Engineer: How can a small protein cover a mostly helical surface where greasy side chains, which favor burial, lie among charged ones, which favor water? That is the problem this YlbF family regulator from unclassified Gemmatimonadota poses for a 63-residue minibinder.

The target is: MEADRHSPGLIRPPALRAGVPRGRGGRVIDDKAQELGRLLGQSEEYKALRRASERLREDGECQRYLGEIERLAAELERAAQQGLEPPKELVEQYDTTLQSVQSNPVYQQMVAAQANFEKLMAKVNERIFDGMKKGSASPIITLG

The starting binder is: SDRDFLALFLNSEPFQDLRREVSRLKRAGEKIEAIRVIEQFKRELRSAGFDPDFENYLVPLLQ

Computed backbone of the complex, before any changes:
């Protein structure tokens, strides 16, 4: 059995590569991508998402119900792997627990924050595609 | 760099594929299967060594 050879000398911190120049054209794209990431990290949508994730992690009630969902899902998966119909009691427990999660304000804050950040990312992607279309449509006119 | 990683994950093809599959299964009335694909994705993240906090971003898929 082959050992994992993809990591000889194993962990290399990224900071050890500071100052290595890249090809001029490739570095411009890298720099712009990093600048975009920085701006996204500073956005109100990203900050709200990080806060909502932290609150979700810390909310004991929500975490109890999410843990119950995970256990119920594992039981339902085992039944399905054995070719069994989903037990009615398990499905009812799942639905009740899901309703409890869905009514939790910390959960709802997470849903809203993620939806807002995803809208931001969709807009970013839209602007990237628009830029690509403009870039590929820029004429290099070669008149013979 | 750490700020960029979350944006890359949420925009990644595996996460977007999961999201579309969950949405499709819910529209088809296959609620149990939607649960299963979410939980399987969590296991794949754990197996691949992702930060456990990334599982928080799967929670809204329970909507």
């Amino acid at each position: 059995m082959e050992a994992d050879r993809h990591s000889p000398g194993l962990i290399r911190p990224p900071a050890l590569r500071a100052g290595v120049p890249r090809g001029r054209g490739g570095r411009v794209i890298d720099d712009k991508a990093q600048e975009l990431g920085r701006l996204l990290g500073q956005s109100e949508e990203y900050k709200a998402l990080r806060r909502a994730s932290e609150r979700l992690r810390e909310d004991g009630e929500c975490q109890r119900y999410l843990g119950e969902i995970e256990r119920l899902a594992a039981e339902l998966e085992r039944a399905a792997q054995q070719g069994l119909e989903p037990p009615k009691e398990l499905v009812e427990q799942y639905d009740t627990t899901l309703q409890s999660v869905q009514s939790n304000p910390v959960y709802q804050q997470m849903v809203a924050a993620q939806a807002n950040f995803e809208k931001l990312m969709a807009k970013v992607n839209e602007r990237i595609f628009d830029g690509m279309k403009k870039g590929s449509a820029s004429p290099i006119i070669t008149l013979g | 760099s750490d700020r960029d990683f979350l944006a890359l994950f949420l925009n990644s093809e595996p996460f977007q594929d999961l999201r579309r599959e969950v949405s499709r299964l819910k529209r088809a009335g296959e609620k149990i299967e939607a649960i299963r694909v979410i939980e399987q994705f969590k296991r794949e993240l754990r197996s691949a060594g992702f930060d456990p906090d990334f599982e928080n971003y799967l929670v809204p898929l329970l909507q």

Analyst: Every structure and change in binding here is computed, not measured. Each candidate is built from and compared with the incumbent, the best design so far.

Engineer: Do D53P and Q63R make a better or a worse binder?

Analyst: A far worse one, by prediction. The binder's Asp53, in helix 4, forms a salt bridge with target Arg57, and its terminal Gln63 makes backbone hydrogen bonds to target Gln102 and Tyr107. Proline removes a charge and may strain the helix, but no reliable pose shows which substitution matters.

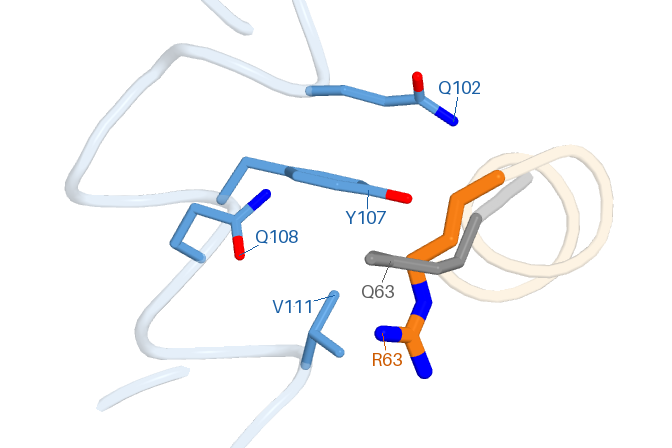
Q63R near target Gln102, Tyr107, Gln108 and Val111, with the old side chain gray, the new orange and target residues blue. In every panel, a dashed line is a polar contact in that particular model; a bond that most other predictions lack is treated as absent in the text.

Engineer: Does R46M with Y57L outperform the incumbent?

Analyst: No, it is predicted to underperform. Binder Arg46 pairs with target Glu70, while binder Tyr57 rests against target Leu49, Ser53, Met110 and Gln114. The candidate's placement is uncertain, but losing either the charge or the broad ring could be costly.

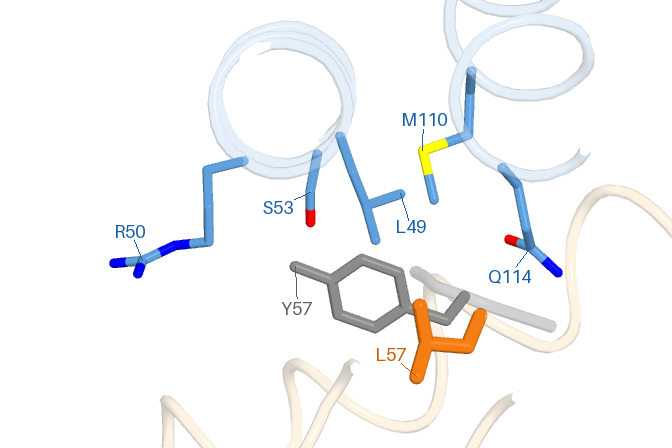
Y57L among target Leu49, Ser53, Met110 and Gln114.

Engineer: Would R3M with K31Q outcompete the incumbent?

Analyst: Yes, in the predictions, and both carry forward. Binder Arg3 loses its backbone hydrogen bond to target Tyr46, and binder Lys31 its salt bridge to target Asp95. Their replacements only graze the target, so the contacts don't explain the gain.

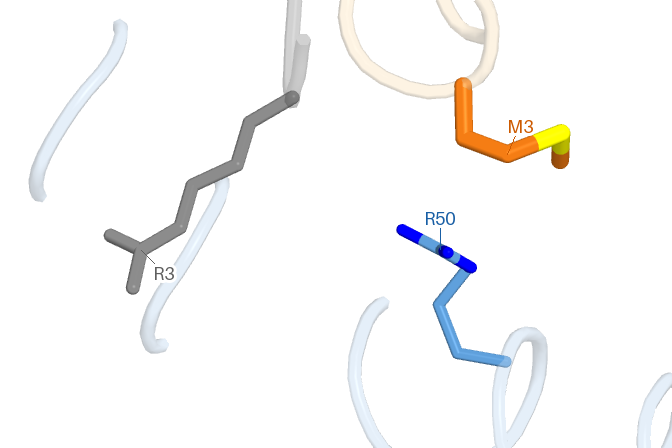
R3M near target Arg50, with the old binder overlaid on the new pose.

Engineer: Would E39R hurt the binder's grip?

Analyst: No, predicted binding improves greatly, making this the incumbent. In binder helix 3, Glu39 sits close to the similarly negative target Glu70. Arginine bridges both Glu70 and Glu77 and lies against target Ala73 and Ala74. Turning repulsion into attraction probably outweighs the loss of binder Arg46's salt bridge.

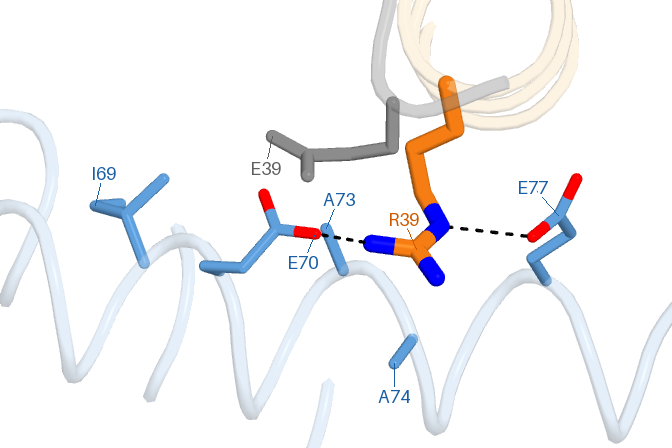
E39R beside target Glu70, Ala73, Ala74 and Glu77.

Engineer: Tell me if R39V with L45R compromises binding.

Analyst: Yes, severely, as modelled. Binder Val39 still touches target Ala73 and Glu77, but both salt bridges vanish and the pose shifts. Binder position 45 has no stable target contact either way, though replacing its leucine might disturb the fold.

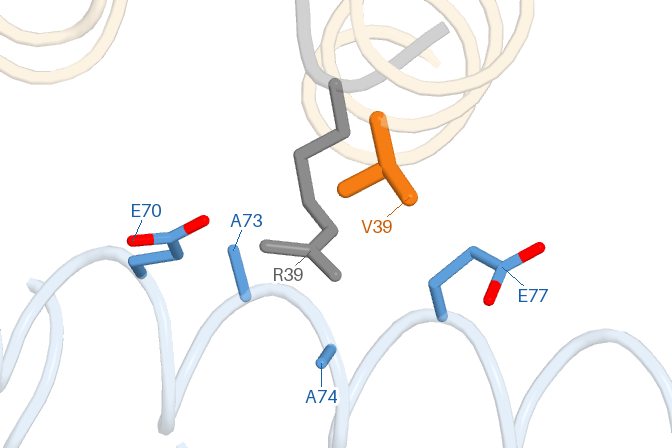
R39V beside target Glu70, Ala73, Ala74 and Glu77.

Engineer: Is the binder better or worse with D2L and R39K?

Analyst: Much worse, by prediction, with no dependable pose. Binder Asp2 has no lasting target contact to lose. Lysine keeps the charge at 39 but may not span two target glutamates as arginine's broad tip does. Either substitution could be responsible.

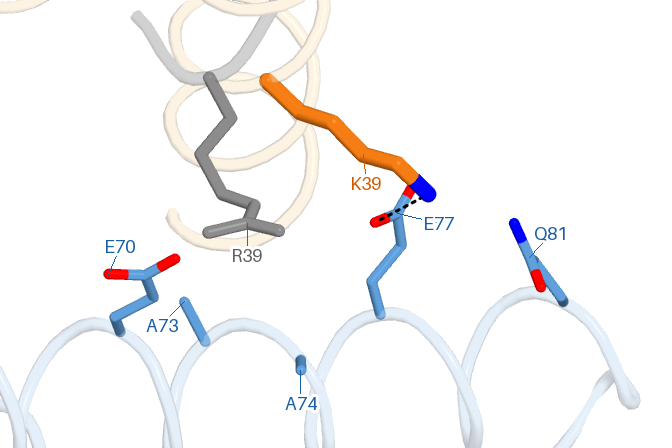
R39K near target Glu70, Ala73, Ala74 and Glu77.

Engineer: Does M3A with F50G outperform the incumbent?

Analyst: No, computed performance is on par, so neither is kept. Binder Ala3 settles against target Tyr46, which methionine only brushes, while removing the ring of binder Phe50 loses contact with target Ile11 and Pro13. These effects may cancel.

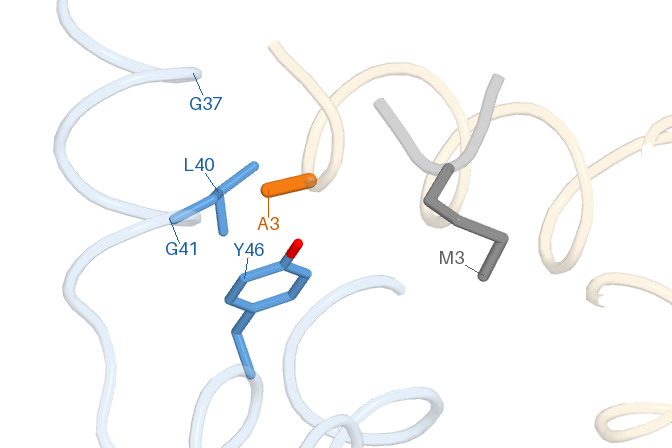
M3A near target Gly41 and Tyr46, with the old binder overlaid on the new pose.

Engineer: Would V59L outcompete the incumbent?

Analyst: No, it is expected to lose heavily. Val59, in binder helix 4, nestles among target Leu56, Leu66 and Tyr107. Leucine holds none of those contacts and the pose shifts, suggesting a pocket too tight for a longer side chain.

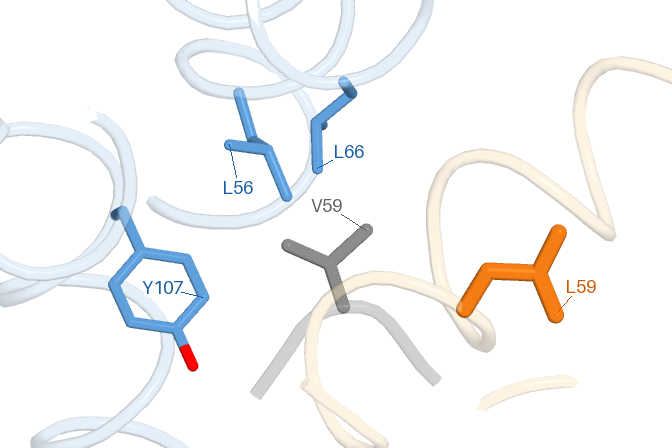
V59L with target Leu56, Leu66 and Tyr107.

Engineer: Would L6Y with A48Y hurt the grip?

Analyst: Yes, predicted binding weakens sharply. Binder Leu6 touches target Leu49, whereas Tyr6 finds no steady partner. Binder Tyr48 gains contacts with target Ile11 and Pro13, but the pose moves and binder Leu10 leaves target Phe117. Either ring may be too bulky for the original fit.

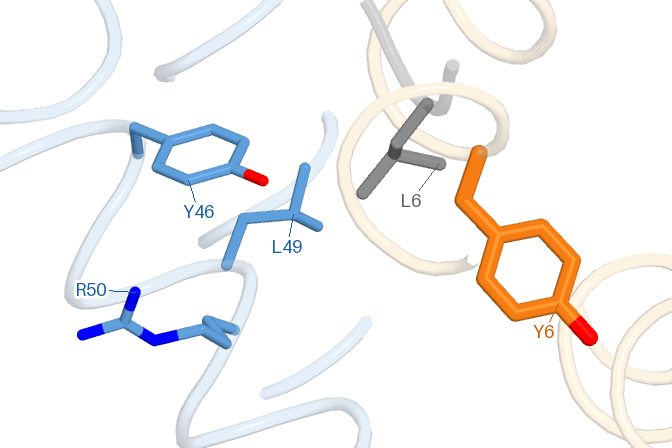
L6Y near target Tyr46, Leu49 and Arg50.

Engineer: Tell me if M3V with D4E compromises binding.

Analyst: It doesn't; modelled binding strengthens, and this becomes the incumbent. Where binder Met3 skims target Tyr46, valine fits against both Tyr46 and Gly41. Binder position 4 has no persistent target contact before or after. Compact packing is a plausible cause, but the substitutions aren't separated.

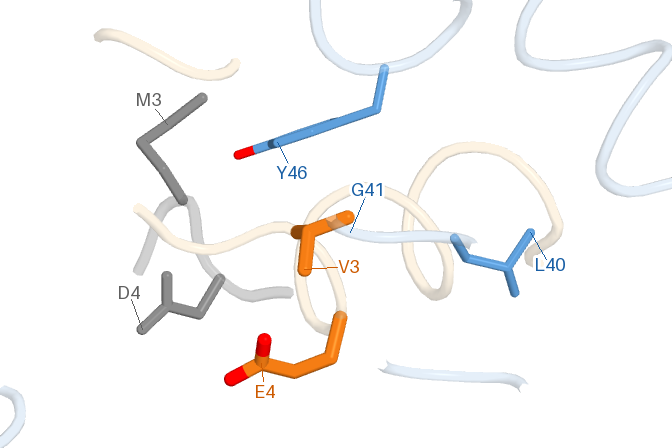
M3V and D4E near target Leu40, Gly41 and Tyr46, with the old binder overlaid on the new pose.

Engineer: Do F15Y and N56Y make a better or a worse binder?

Analyst: Neither; predicted binding is comparable, and the incumbent stays. Both original residues touch the target lightly. Binder Tyr15 adds hydrogen bonds to target Gln114 and Glu118, and binder Tyr56 engages target Leu56, Arg57 and Gln63. The new bonds may merely repay the cost of displacing water.

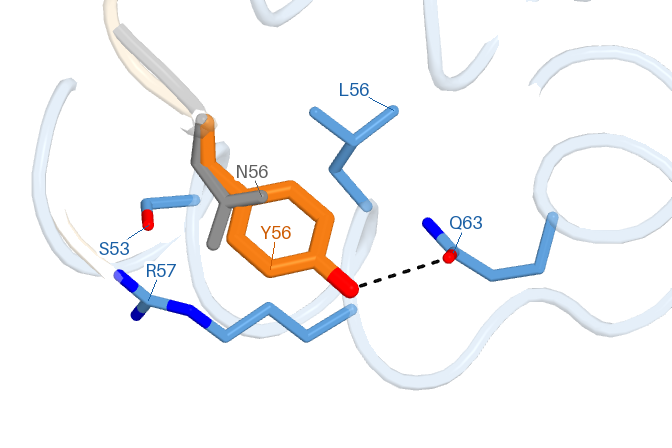
N56Y with target Ser53, Leu56, Arg57 and Gln63.

Engineer: Does A7Y with I32W outperform the incumbent?

Analyst: No, it underperforms in the predictions. Binder position 7 trades target Phe117 for Leu40 and Asn125, and position 32 trades target Pro86 for Val91 and Tyr94. Binder Gln31 and Arg39 lose some packing, so the larger rings may unsettle the surrounding fit.

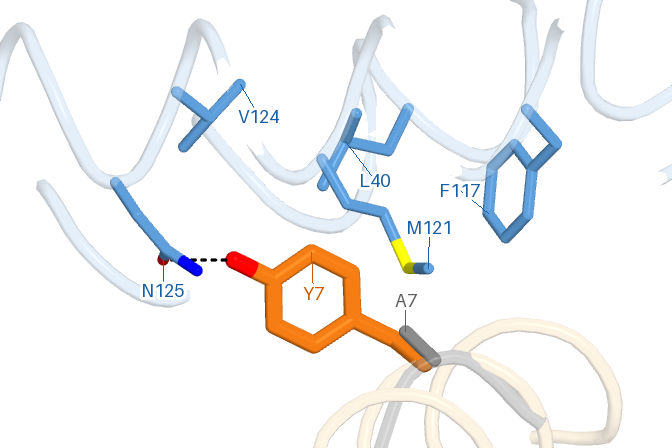
A7Y among target Leu40, Phe117, Met121 and Asn125.

Engineer: Would R19K with Y57F outcompete the incumbent?

Analyst: Plausibly not; they are modelled as evenly matched, so the incumbent stays. Binder Lys19 preserves the salt bridge to target Glu118, and binder Phe57 keeps tyrosine's packing and its backbone hydrogen bond to target Gln114. The hydroxyl therefore looks dispensable.

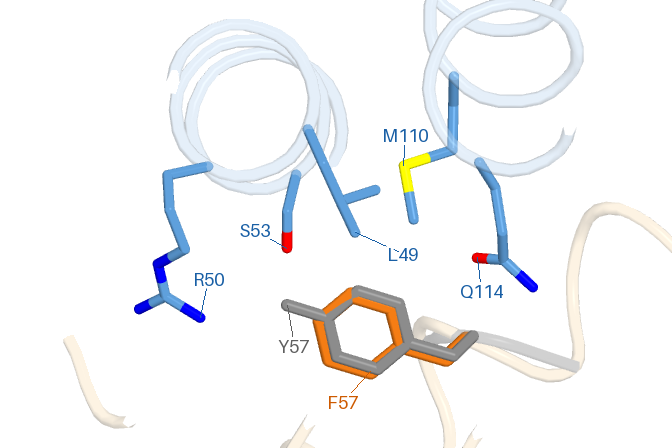
Y57F among target Leu49, Ser53, Met110 and Gln114.

Engineer: Would R43L with N56W hurt the grip?

Analyst: Yes, a large loss is predicted. Binder Trp56 lies against target Leu56, Arg57 and Gln63, but binder Leu43 cannot keep arginine's salt bridge to target Glu77. Binder Arg39 also loses packing there. Lost charge, added bulk or both may be responsible.

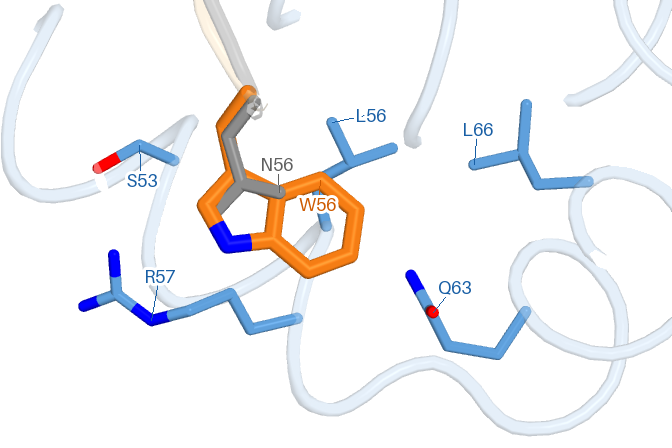
N56W with target Leu56, Arg57 and Gln63.

Engineer: Tell me if N56Y alone compromises binding.

Analyst: Yes, computed binding is weaker. Asparagine's light contacts give way to a backbone hydrogen bond with target Gln114, but the pose shifts and binder Tyr57 and Val59 lose some packing. This suggests that F15Y compensates for it in the earlier pair.

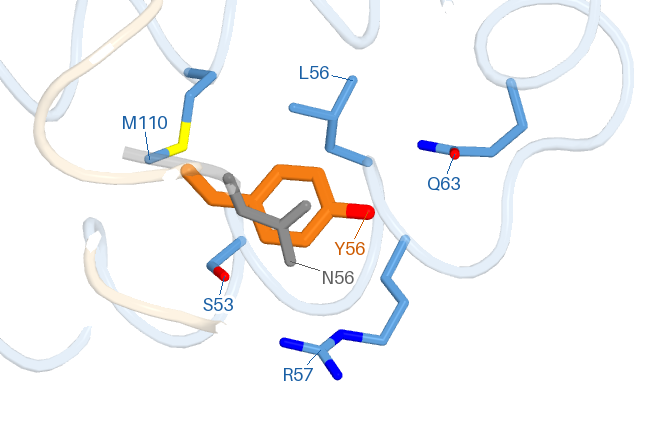
N56Y near target Ser53, Leu56, Arg57 and Met110.

Engineer: Does L6K make a better or a worse binder?

Analyst: A worse one, by prediction. Leu6, in binder helix 1, lies against target Tyr46 and Leu49. Lysine holds neither, probably because its charge prefers water to that greasy patch.

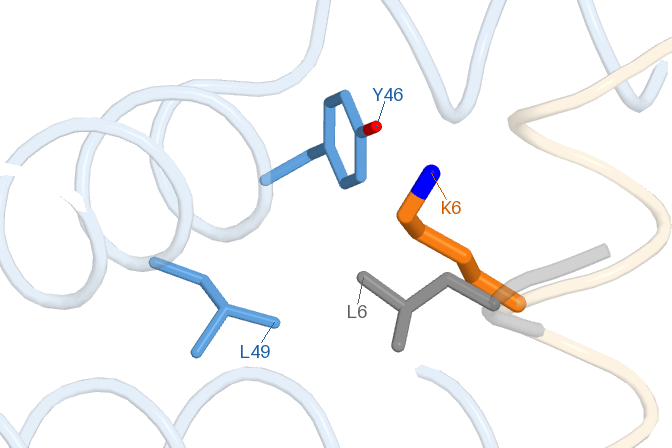
L6K near target Tyr46 and Leu49.

Engineer: Which design is best overall?

Analyst: The one carrying R3V, D4E, K31Q and E39R, predicted to bind far better than the start, with a confidently modelled interface.

Its sequence is: SDVEFLALFLNSEPFQDLRREVSRLKRAGEQIEAIRVIRQFKRELRSAGFDPDFENYLVPLLQ

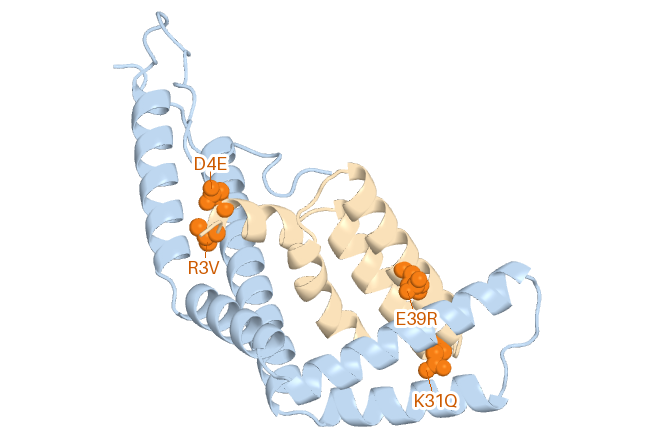
The final complex, with the target pale blue, the binder pale orange and side chains differing from the start as orange spheres.

Engineer: What does this target want from a binder?

Analyst: The predictions favor positive charge on binder helix 3 facing target Glu70 and Glu77, above all Arg39, supported by Lys42 and Arg43. On binder helix 2, either arginine or lysine at 19 appears to suit target Glu118.

Elsewhere they favor closely fitted nonpolar side chains: binder Val3 and Leu6 around target Tyr46, binder Ala7 and Leu10 against target Phe117, an aromatic ring at binder position 57, and valine at 59. They disfavor glutamate at 39, lysine at 6, leucine at 59 and tyrosine alone at 56. No candidate that adds large rings improves predicted binding, even when those rings make new contacts.